The starting design was a nanobody that sat against a mostly helical face of its target, a bacterial muconolactone isomerase domain-containing protein, and touched it with all three CDR loops. All structures and binding outcomes described here came from computation, and none was measured.

Target sequence: MALFFVRATVTPPAGMPARTLYEIWDREAQAALKAMEAGVIKGLWKVAGQRVVIGILDLPDGDAIDQAIASLPIMQEMGPSVSWEVLPVRPYENFAADLRKAVSGS

Starting nanobody: EVQLVESGGGLVQAGESLRLSCAASGSDYDLYYWGWYRQPPGKQREGVAAIILNVVAKYAESVKGRFAISKANAKNTVYLQMNSLRPEDTAVYYCKVLDGYGDYWGQGTQVTVSS

Structure prediction before any mutation:
């Protein structure tokens, strides 16, 4: 298992009614809440004032990341309108421990 | 409309195995949640195992290490492999799936484990 930072940017196509976007995103939000209950999503935040969602996923690898993204309702309904940034991340505590070892071992 | 066909229940002795199947059809959208629930006699329905976003399996503590959930994507079918069965696993087992528009439940299949 590994941690991944994700950023999803939603850019609705020109002419999409706001109600249509909200209905698609509501279905997506319910899937995301289910994934949070299951511990797949460790944290998820809607960026205030922007059509952007950021989060932390706990998944084994990049294959799992791509499969999870492909399973999302928003990707099935308006996938070309969603762009992703995905970064593997480490707990900061682990990095801090590495530093302590590096400076202590001379 | 999503339709679910469950199979694989039955009567077995303690320590034996069963494999449940649930085949889904009729969804316009990919299903993002595949789960098994059970209702023991005289008790409330409880979650047993699930696959979330088609990648992560989660289990109830009481079945970890004995049960395995899996999915055959090409067949649109979820399985529950139940090993080392115990009398307390006796229940009606239900399949549940989600497609973003609704919850869909199977009819249930009886599993009875004799001591």
């Amino acid at each position: 298992m590994a941690l991944f930072f994700v950023r999803a940017t939603v850019t609705p196509p020109a002419g999409m009614p706001a109600r249509t976007l909200y209905e698609i995103w509501d279905r997506e939000a319910q899937a995301a809440l289910k994934a949070m209950e299951a511990g797949v999503i460790k944290g998820l935040w809607k960026v205030a004032g922007q059509r952007v969602v950021i989060g932390i996923l706990d998944l084994p690898d990049g294959d799992a990341i791509d499969q999870a993204i492909a399973s999302l309702p928003i990707m099935q309904e308006m996938g070309p309108s969603v762009s992703w940034e995905v970064l593997p991340v480490r707990p900061y505590e682990n990095f801090a421990a590495d530093l302590r070892k590096a400076v202590s071992g001379s | 409309e999503v339709q679910l066909v469950e199979s694989g229940g039955g009567l077995v002795q303690a320590g034996e195995s069963l494999r449940l199947s649930c085949a889904a059809s009729g969804s316009d959208y990919d299903l993002y949640y595949w789960g098994w629930y059970r209702q023991p006699p005289g008790k409330q329905r409880e979650g047993v195992a699930a696959i979330i976003l088609n990648v992560v399996a989660k289990y109830a503590e009481s079945v970890k290490g004995r049960f395995a959930i899996s999915k055959a994507n090409a067949k649109n079918t979820v399985y529950l492999q139940m090993n080392s069965l115990r009398p307390e696993d006796t229940a009606v087992y239900y399949c549940k799936v989600l497609d973003g528009y609704g919850d869909y439940w199977g009819q249930g299949t009886q599993v009875t484990v004799s001591s």

Residues are numbered sequentially along each chain, not by an antibody scheme. In CDR1, Tyr29 lay against the target's Glu77, Asp30 made a backbone hydrogen bond to its Gln76, Tyr32 covered its Ala31 and Pro73, and Tyr33 leaned on its Lys34. CDR2 set Ile52, Leu53, Val55 and Val56 on a largely nonpolar patch that included target residues Ala35, Ala38, Val40 and Ala68, while Asn54 and Lys58 added hydrogen bonds. In CDR3, Lys96 and Leu98 sat near the target's Lys34, and Tyr101 hydrogen bonded to its Arg27 and Glu77.

A script chose the replacements, applying each set to the best design so far, here called the reference. The starting nanobody was the first reference.

With Asp99Tyr/Gly102Thr in CDR3, the modelled complex seemed more tightly bound. Neither position touched the target steadily before or after, so direct contacts did not explain the gain. The surroundings shifted a little: the binder's Tyr101 traded its hydrogen bond to target Arg27 for contact with target Gln30, and the binder's Lys96 no longer sat close to the like charge of target Lys34. A change in loop shape or the removal of a negative charge may have helped, but neither replacement could be credited alone. Both were carried forward.

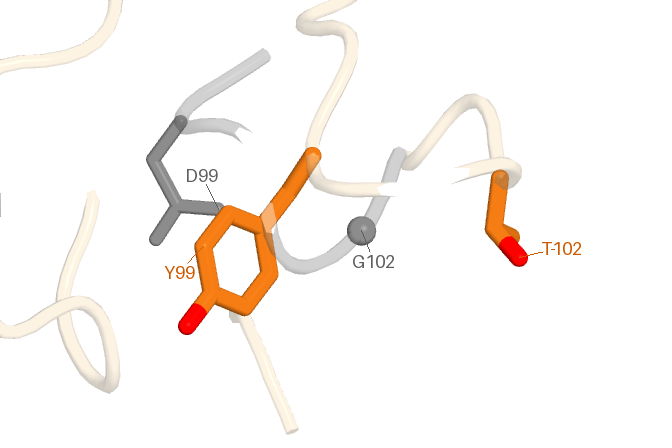
Asp99Tyr/Gly102Thr, with old side chains in gray and new ones in orange; target residues, blue in these close-ups, are too distant to appear here. Only one of the repeated predictions is pictured each time, with dashes for its possible hydrogen bonds; some don't hold up in repeat predictions, and the text doesn't count them.

Tyr29Glu/Ile52Leu, when placed in the reference, shifted predicted binding very unfavorably. The binder could no longer be positioned reliably, so its new contacts were unknown. In the reference, Tyr29 in CDR1 rested on the target's Gln76 and Glu77, and Ile52 in CDR2 on its Ala35, Ala38 and Val40. Glutamate would bring a negative charge beside Glu77, while leucine would keep the nonpolar character of isoleucine but move its branch point. Either could have hurt, and the pair was dropped.

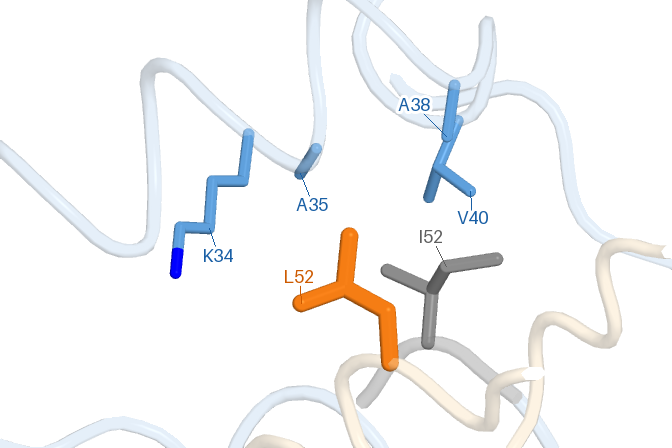
Ile52Leu beside target residues Lys34, Ala35, Ala38 and Val40.

Once Tyr29Leu/Tyr32Phe was introduced in CDR1, the computed interaction weakened. This design also lacked a trustworthy placement. Leucine removed the flat ring that had rested on the target's Gln76 and Glu77, and phenylalanine removed the hydroxyl from the ring over its Ala31 and Pro73. Their separate costs could not be told apart, and both tyrosines stayed.

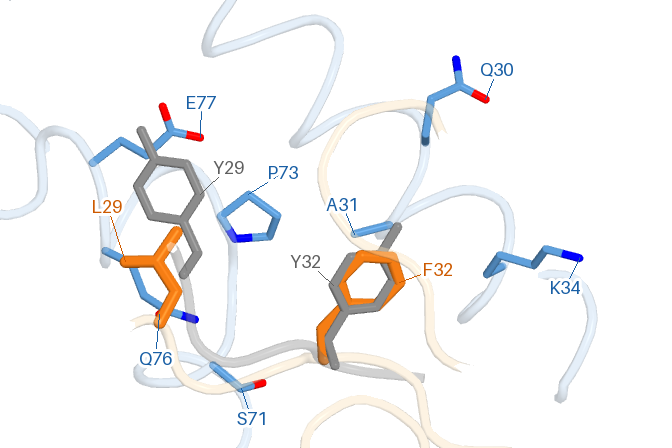
Tyr29Leu/Tyr32Phe with target residues Gln30, Ala31, Lys34, Ser71, Pro73, Gln76 and Glu77.

The Tyr29Phe/Tyr33Lys mutant was expected to bind far less avidly than the reference. How it would sit was uncertain. Tyr33 in CDR1 had lain along the target's Lys34, and a lysine there would exchange an aromatic surface for a repelling charge. That looked harsher than removing the hydroxyl of Tyr29, although this design could not apportion the loss. It was set aside.

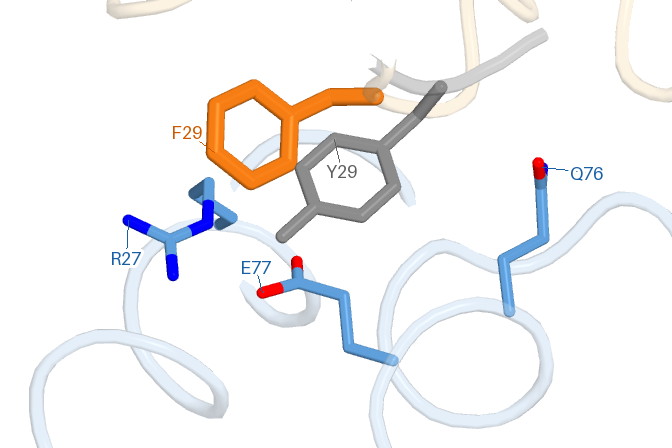
Tyr29Phe laid onto the earlier design's pose, near target residues Arg27, Gln76 and Glu77.

Following Ile52Thr, predicted binding was sharply reduced. No dependable pose emerged, but this time a single replacement was responsible. Threonine branches at the same carbon as isoleucine, yet it is shorter and carries a hydroxyl. It probably covered the target's Ala35, Ala38 and Val40 less well, and those side chains offer no hydrogen bond partner. Ile52 was retained.

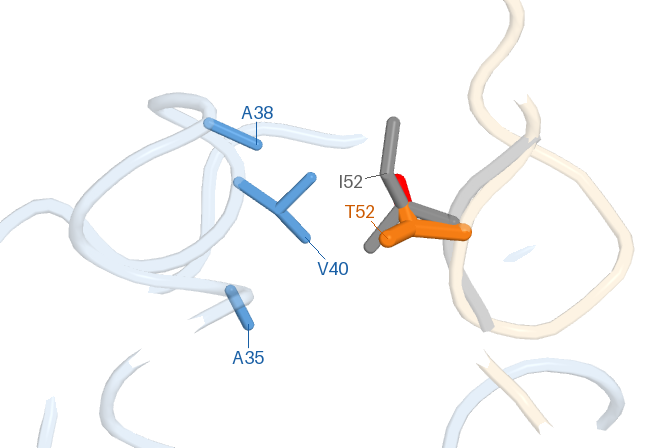
Ile52Thr laid onto the earlier design's pose, against target residues Ala35, Ala38 and Val40.

With Tyr29Asn/Leu53Asn, the modelled complex seemed much more loosely bound. Its geometry was left unresolved. Leu53 in CDR2 had nestled against the target's Ala68 and Ser71, with its backbone hydrogen bonded to the serine. Asparagine could in principle keep a backbone bond, but it would put a polar amide on a mostly nonpolar surface. The ring at binder position 29 disappeared too, so the blame could not be assigned. Neither replacement was kept.

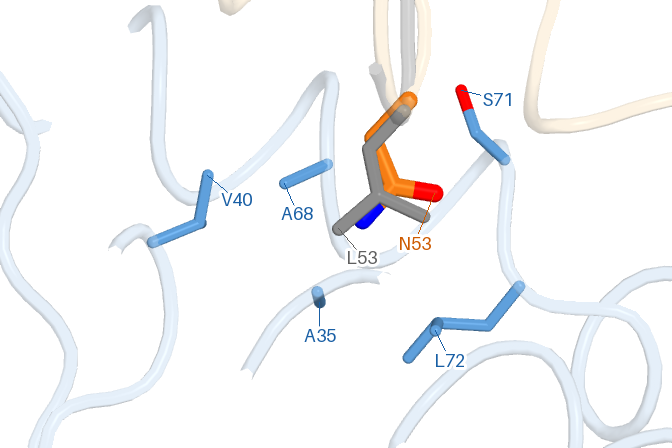
Leu53Asn laid onto the earlier design's pose, among target residues Ala35, Val40, Ala68, Ser71 and Leu72.

Asp30Lys, when placed in the reference, shifted predicted binding very favorably. This CDR1 position made the same backbone hydrogen bond to the target's Gln76 before and after, and the lysine formed no salt bridge. Elsewhere, the binder's Tyr99 came to rest on target Glu77, and its Leu53 gained contact with target Ala35 while easing off Ser71. One plausible reading was that the aspartate had been unwelcome near a stretch of target bearing the acidic Glu77. This design became the reference.

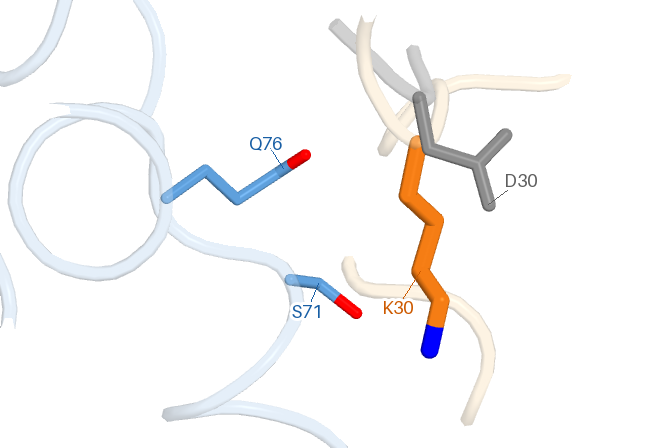
Asp30Lys beside target residues Ser71 and Gln76.

Once Tyr33Phe was introduced, the computed interaction persisted essentially unaltered. Phenylalanine lay against the target's Lys34 just as tyrosine had, which suggested that the ring supplied the contact and the hydroxyl added little. With nothing gained, Tyr33 remained.

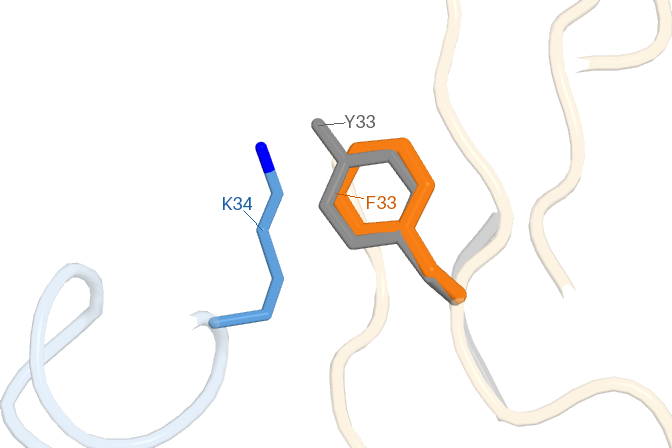
Tyr33Phe next to the target's Lys34.

The Lys30Gln/Ile52Phe mutant was predicted to bind much less avidly than the reference. It could not be placed with any certainty. Binder position 30 had bonded to the target's Gln76 through its backbone, which glutamine could also do, whereas phenylalanine would force a large ring into the space by target Ala35, Ala38 and Val40. Every design that altered Ile52 had now fared badly, making crowding there the likelier cause. The reference stood.

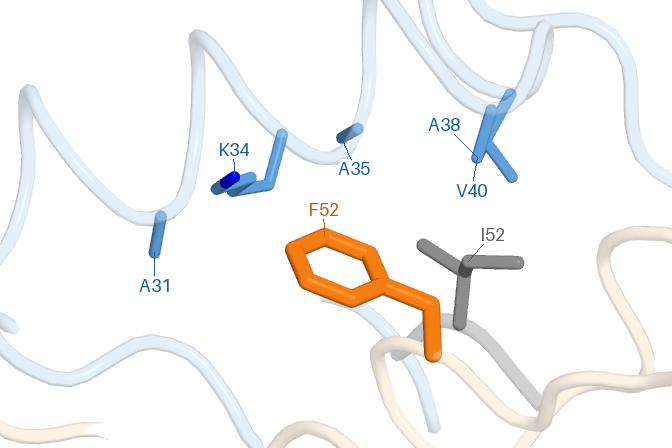
Ile52Phe with target residues Ala31, Lys34, Ala35, Ala38 and Val40.

Following Lys58Trp, modelled binding was greatly reduced. Lys58 in CDR2 had touched the target's Ala38 and donated a hydrogen bond to its backbone. The tryptophan found no lasting contact, and the nanobody took up a different pose. A flexible, amine-tipped side chain apparently suited this edge of the site better than a rigid, bulky ring, so the lysine stayed.

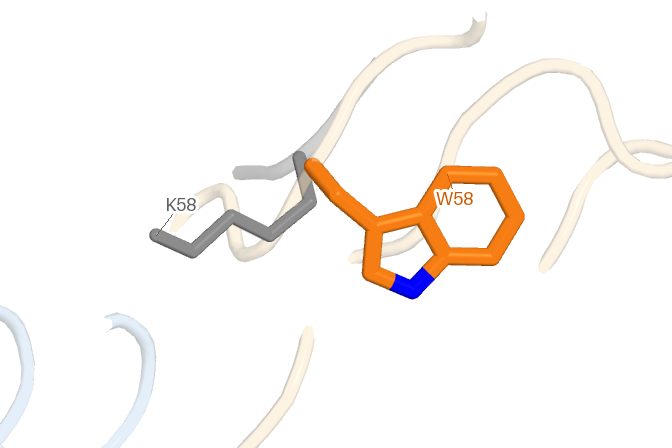
Lys58Trp, with the old binder laid onto the new pose and no target residue near enough to draw.

With Leu98Asp in CDR3, the predicted complex seemed about as tightly bound as the reference. Aspartate kept the leucine's contact with the target's Lys34 and added a salt bridge to it. An exposed ion pair often earns little, because both charges must give up some water, and that may have been the case here. The replacement was not adopted on this result.

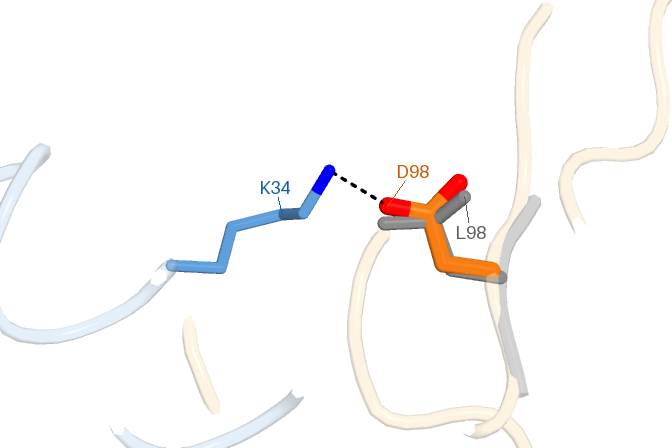
Leu98Asp beside the target's Lys34.

Tyr29Phe/Val56Leu, when placed in the reference, shifted computed binding unfavorably. Phe29 still lay on the target's Gln76 and Glu77, Leu56 in CDR2 still met its Val40, and the binder's Leu53 even gained contact with target Leu72. The contacts therefore did not account for the decline. The missing hydroxyl or the longer aliphatic side chain could have been responsible, and both replacements were dropped.

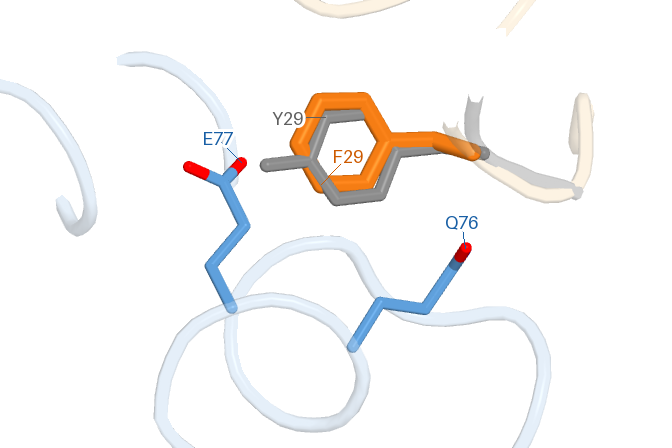
Tyr29Phe against target residues Gln76 and Glu77.

Once Leu98Asp/Tyr101Arg was introduced in CDR3, the predicted interaction strengthened. Asp98 again formed a salt bridge with the target's Lys34. In the reference, Tyr101 had by now settled against target Asp26 and Gln30, hydrogen bonding to both. Arginine stayed in contact with the same residues and replaced those bonds with a salt bridge to Asp26. Since Leu98Asp alone had made no clear difference, the gain probably came from the arginine, either by itself or together with the aspartate. Both entered the reference.

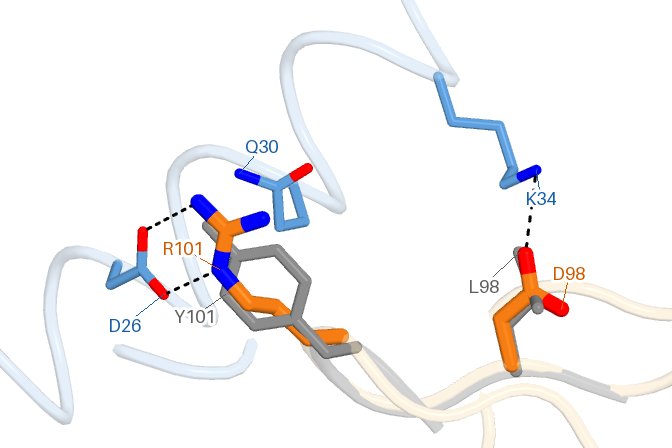
Leu98Asp/Tyr101Arg with target residues Asp26, Gln30 and Lys34.

The Lys30Gln mutant was expected to bind much as the reference did. Glutamine kept the backbone hydrogen bond to the target's Gln76 and also touched its Ser71, while the binder's Leu53 and Asn54 lost their hydrogen bonds to that serine. Because a neutral residue served about as well as lysine, the earlier gain at this position probably owed more to removing aspartate than to adding a positive charge. The result also pointed further toward Ile52Phe as the trouble in Lys30Gln/Ile52Phe. Lys30 was left in place.

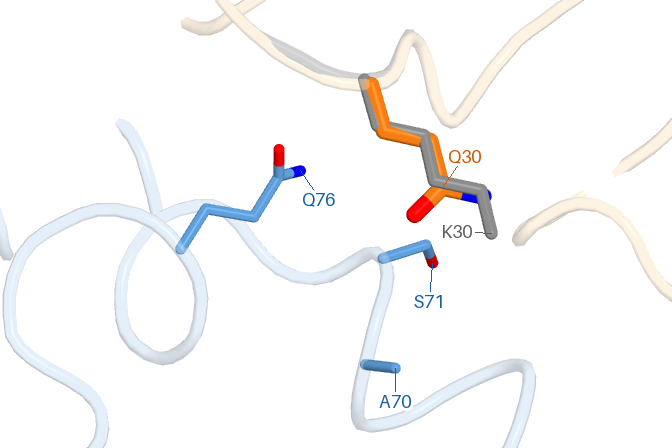
Lys30Gln near target residues Ala70, Ser71 and Gln76.

Following Tyr32Phe/Tyr99Phe, computed binding was greatly reduced. Tyr99 in the reference lay against the target's Arg27, Pro73 and Glu77 and hydrogen bonded to the glutamate. Phenylalanine could not make that bond and only grazed Arg27 and Pro73. Phe32 kept the tyrosine's contacts and reached target Lys34 as well, but the binder's Tyr33 lost its hold on that lysine, and a new salt bridge to it from the binder's Asp103 did not rescue the design. The lost hydroxyl at position 99 was the most visible cause, though Tyr32Phe had appeared in a weaker design before and could not be cleared. Both tyrosines were retained.

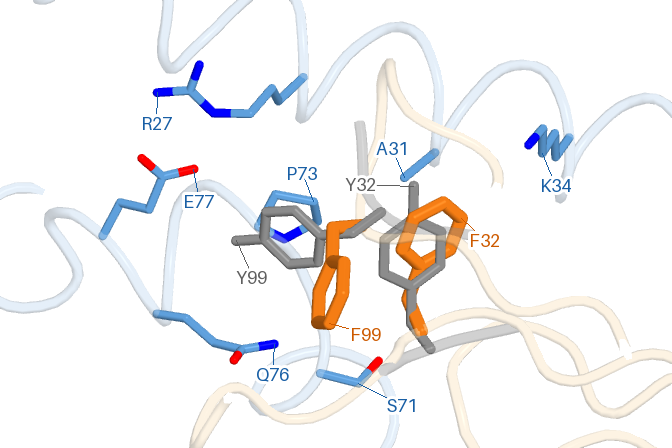
Tyr32Phe/Tyr99Phe among target residues Arg27, Ala31, Lys34, Ser71, Pro73, Gln76 and Glu77.

With Tyr29Gly, the modelled complex seemed far more loosely bound. Where the ring had covered the target's Gln76 and Glu77, glycine merely brushed Gln76. Other binder contacts slipped too: Tyr32 left target Ser71, Val55 left target Ala64, and Tyr99 no longer rested on target Glu77. Tyr29 thus appeared to steady the wider interface, and the extra flexibility of glycine may have compounded its loss. The replacement was discarded.

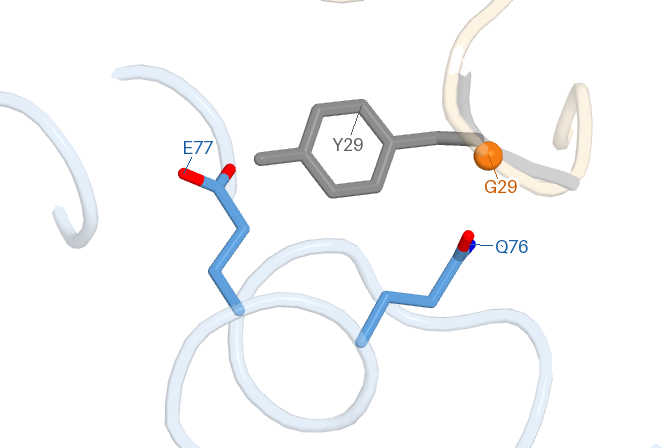
Tyr29Gly beside target residues Gln76 and Glu77.

Val56Asp/Tyr99Leu, when placed in the reference, shifted predicted binding very unfavorably. No credible arrangement of the complex was found. Aspartate would press a charge against the target's nonpolar Val40, and leucine would give up both the ring that met its Arg27 and Pro73 and the hydroxyl that bonded to its Glu77. Either might have sufficed, and neither was carried forward.

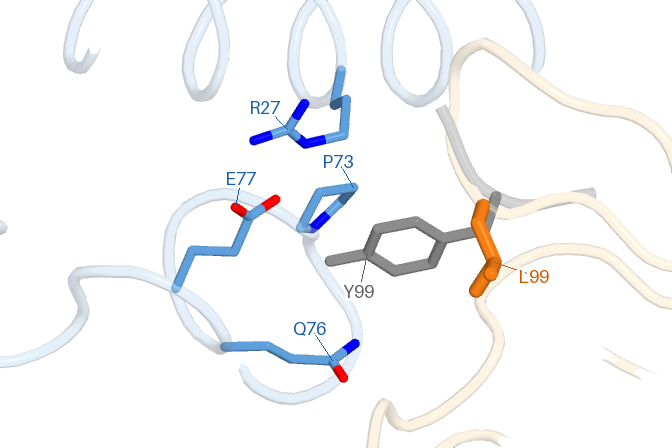
Tyr99Leu with target residues Arg27, Pro73, Gln76 and Glu77.

Once Tyr29Thr was introduced, the computed interaction weakened. Threonine made only faint contact with the target's Gln76 and did not reach Glu77. The binder's Tyr99 again lost its close fit against that glutamate, and its Asn54 lost the hydrogen bond to target Ser71. The cost was smaller than with glycine, but a short hydroxyl-bearing side chain apparently could not stand in for the long aromatic one. Tyr29 stayed.

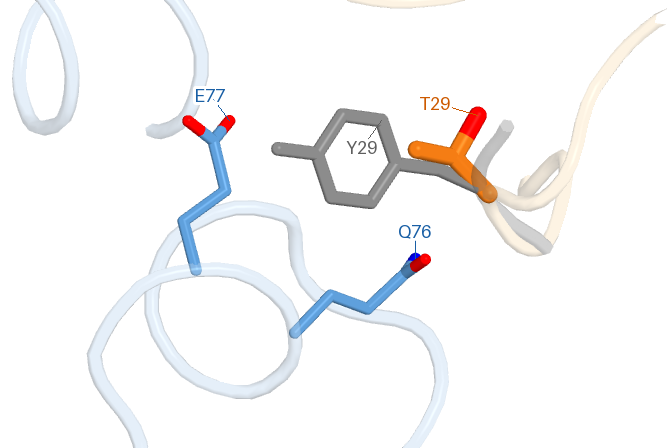
Tyr29Thr beside target residues Gln76 and Glu77.

The best design overall was therefore the reference carrying Asp30Lys/Leu98Asp/Asp99Tyr/Tyr101Arg/Gly102Thr. It was predicted to bind far better than the starting nanobody, and its interface was modelled with confidence.

Final nanobody: EVQLVESGGGLVQAGESLRLSCAASGSDYKLYYWGWYRQPPGKQREGVAAIILNVVAKYAESVKGRFAISKANAKNTVYLQMNSLRPEDTAVYYCKVDYGRTDYWGQGTQVTVSS

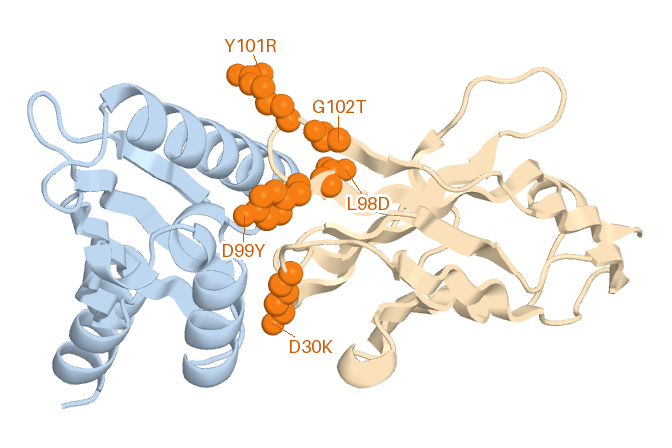
The whole final complex, with the target in pale blue, the binder in pale orange and side chains that differ from the start as orange spheres.

Taken together, the predictions favored a binder with a close-fitting nonpolar CDR2, tyrosines around the target's Pro73, Gln76 and Glu77, and complementary charges in CDR3. The target's Ala35, Ala38 and Val40 were best served by isoleucine at binder position 52. Leu53, Val55 and Val56 completed that nonpolar surface, although none was varied alone. Tyrosine was preferred at binder position 29, over target Gln76 and Glu77, and the best design also kept it at 32 and at 99, where the hydroxyl bonded to Glu77.

Around the target's Lys34, either tyrosine or phenylalanine served at binder position 33, and either leucine or aspartate at 98. Arginine at 101, tested together with Asp98, was favored opposite target Asp26. Binder position 30 did well with lysine or glutamine.

The predictions argued against aspartate at binder position 30, a small side chain at 29, threonine at 52, and tryptophan at 58, even though Lys58 was not among the final design's contacts. With less certainty, since these replacements came in pairs, they also discouraged reshaping or enlarging Ile52, putting polar groups at 53 or 56, facing the target's Lys34 with a lysine at 33, and removing the hydroxyls of Tyr29, Tyr32 or Tyr99.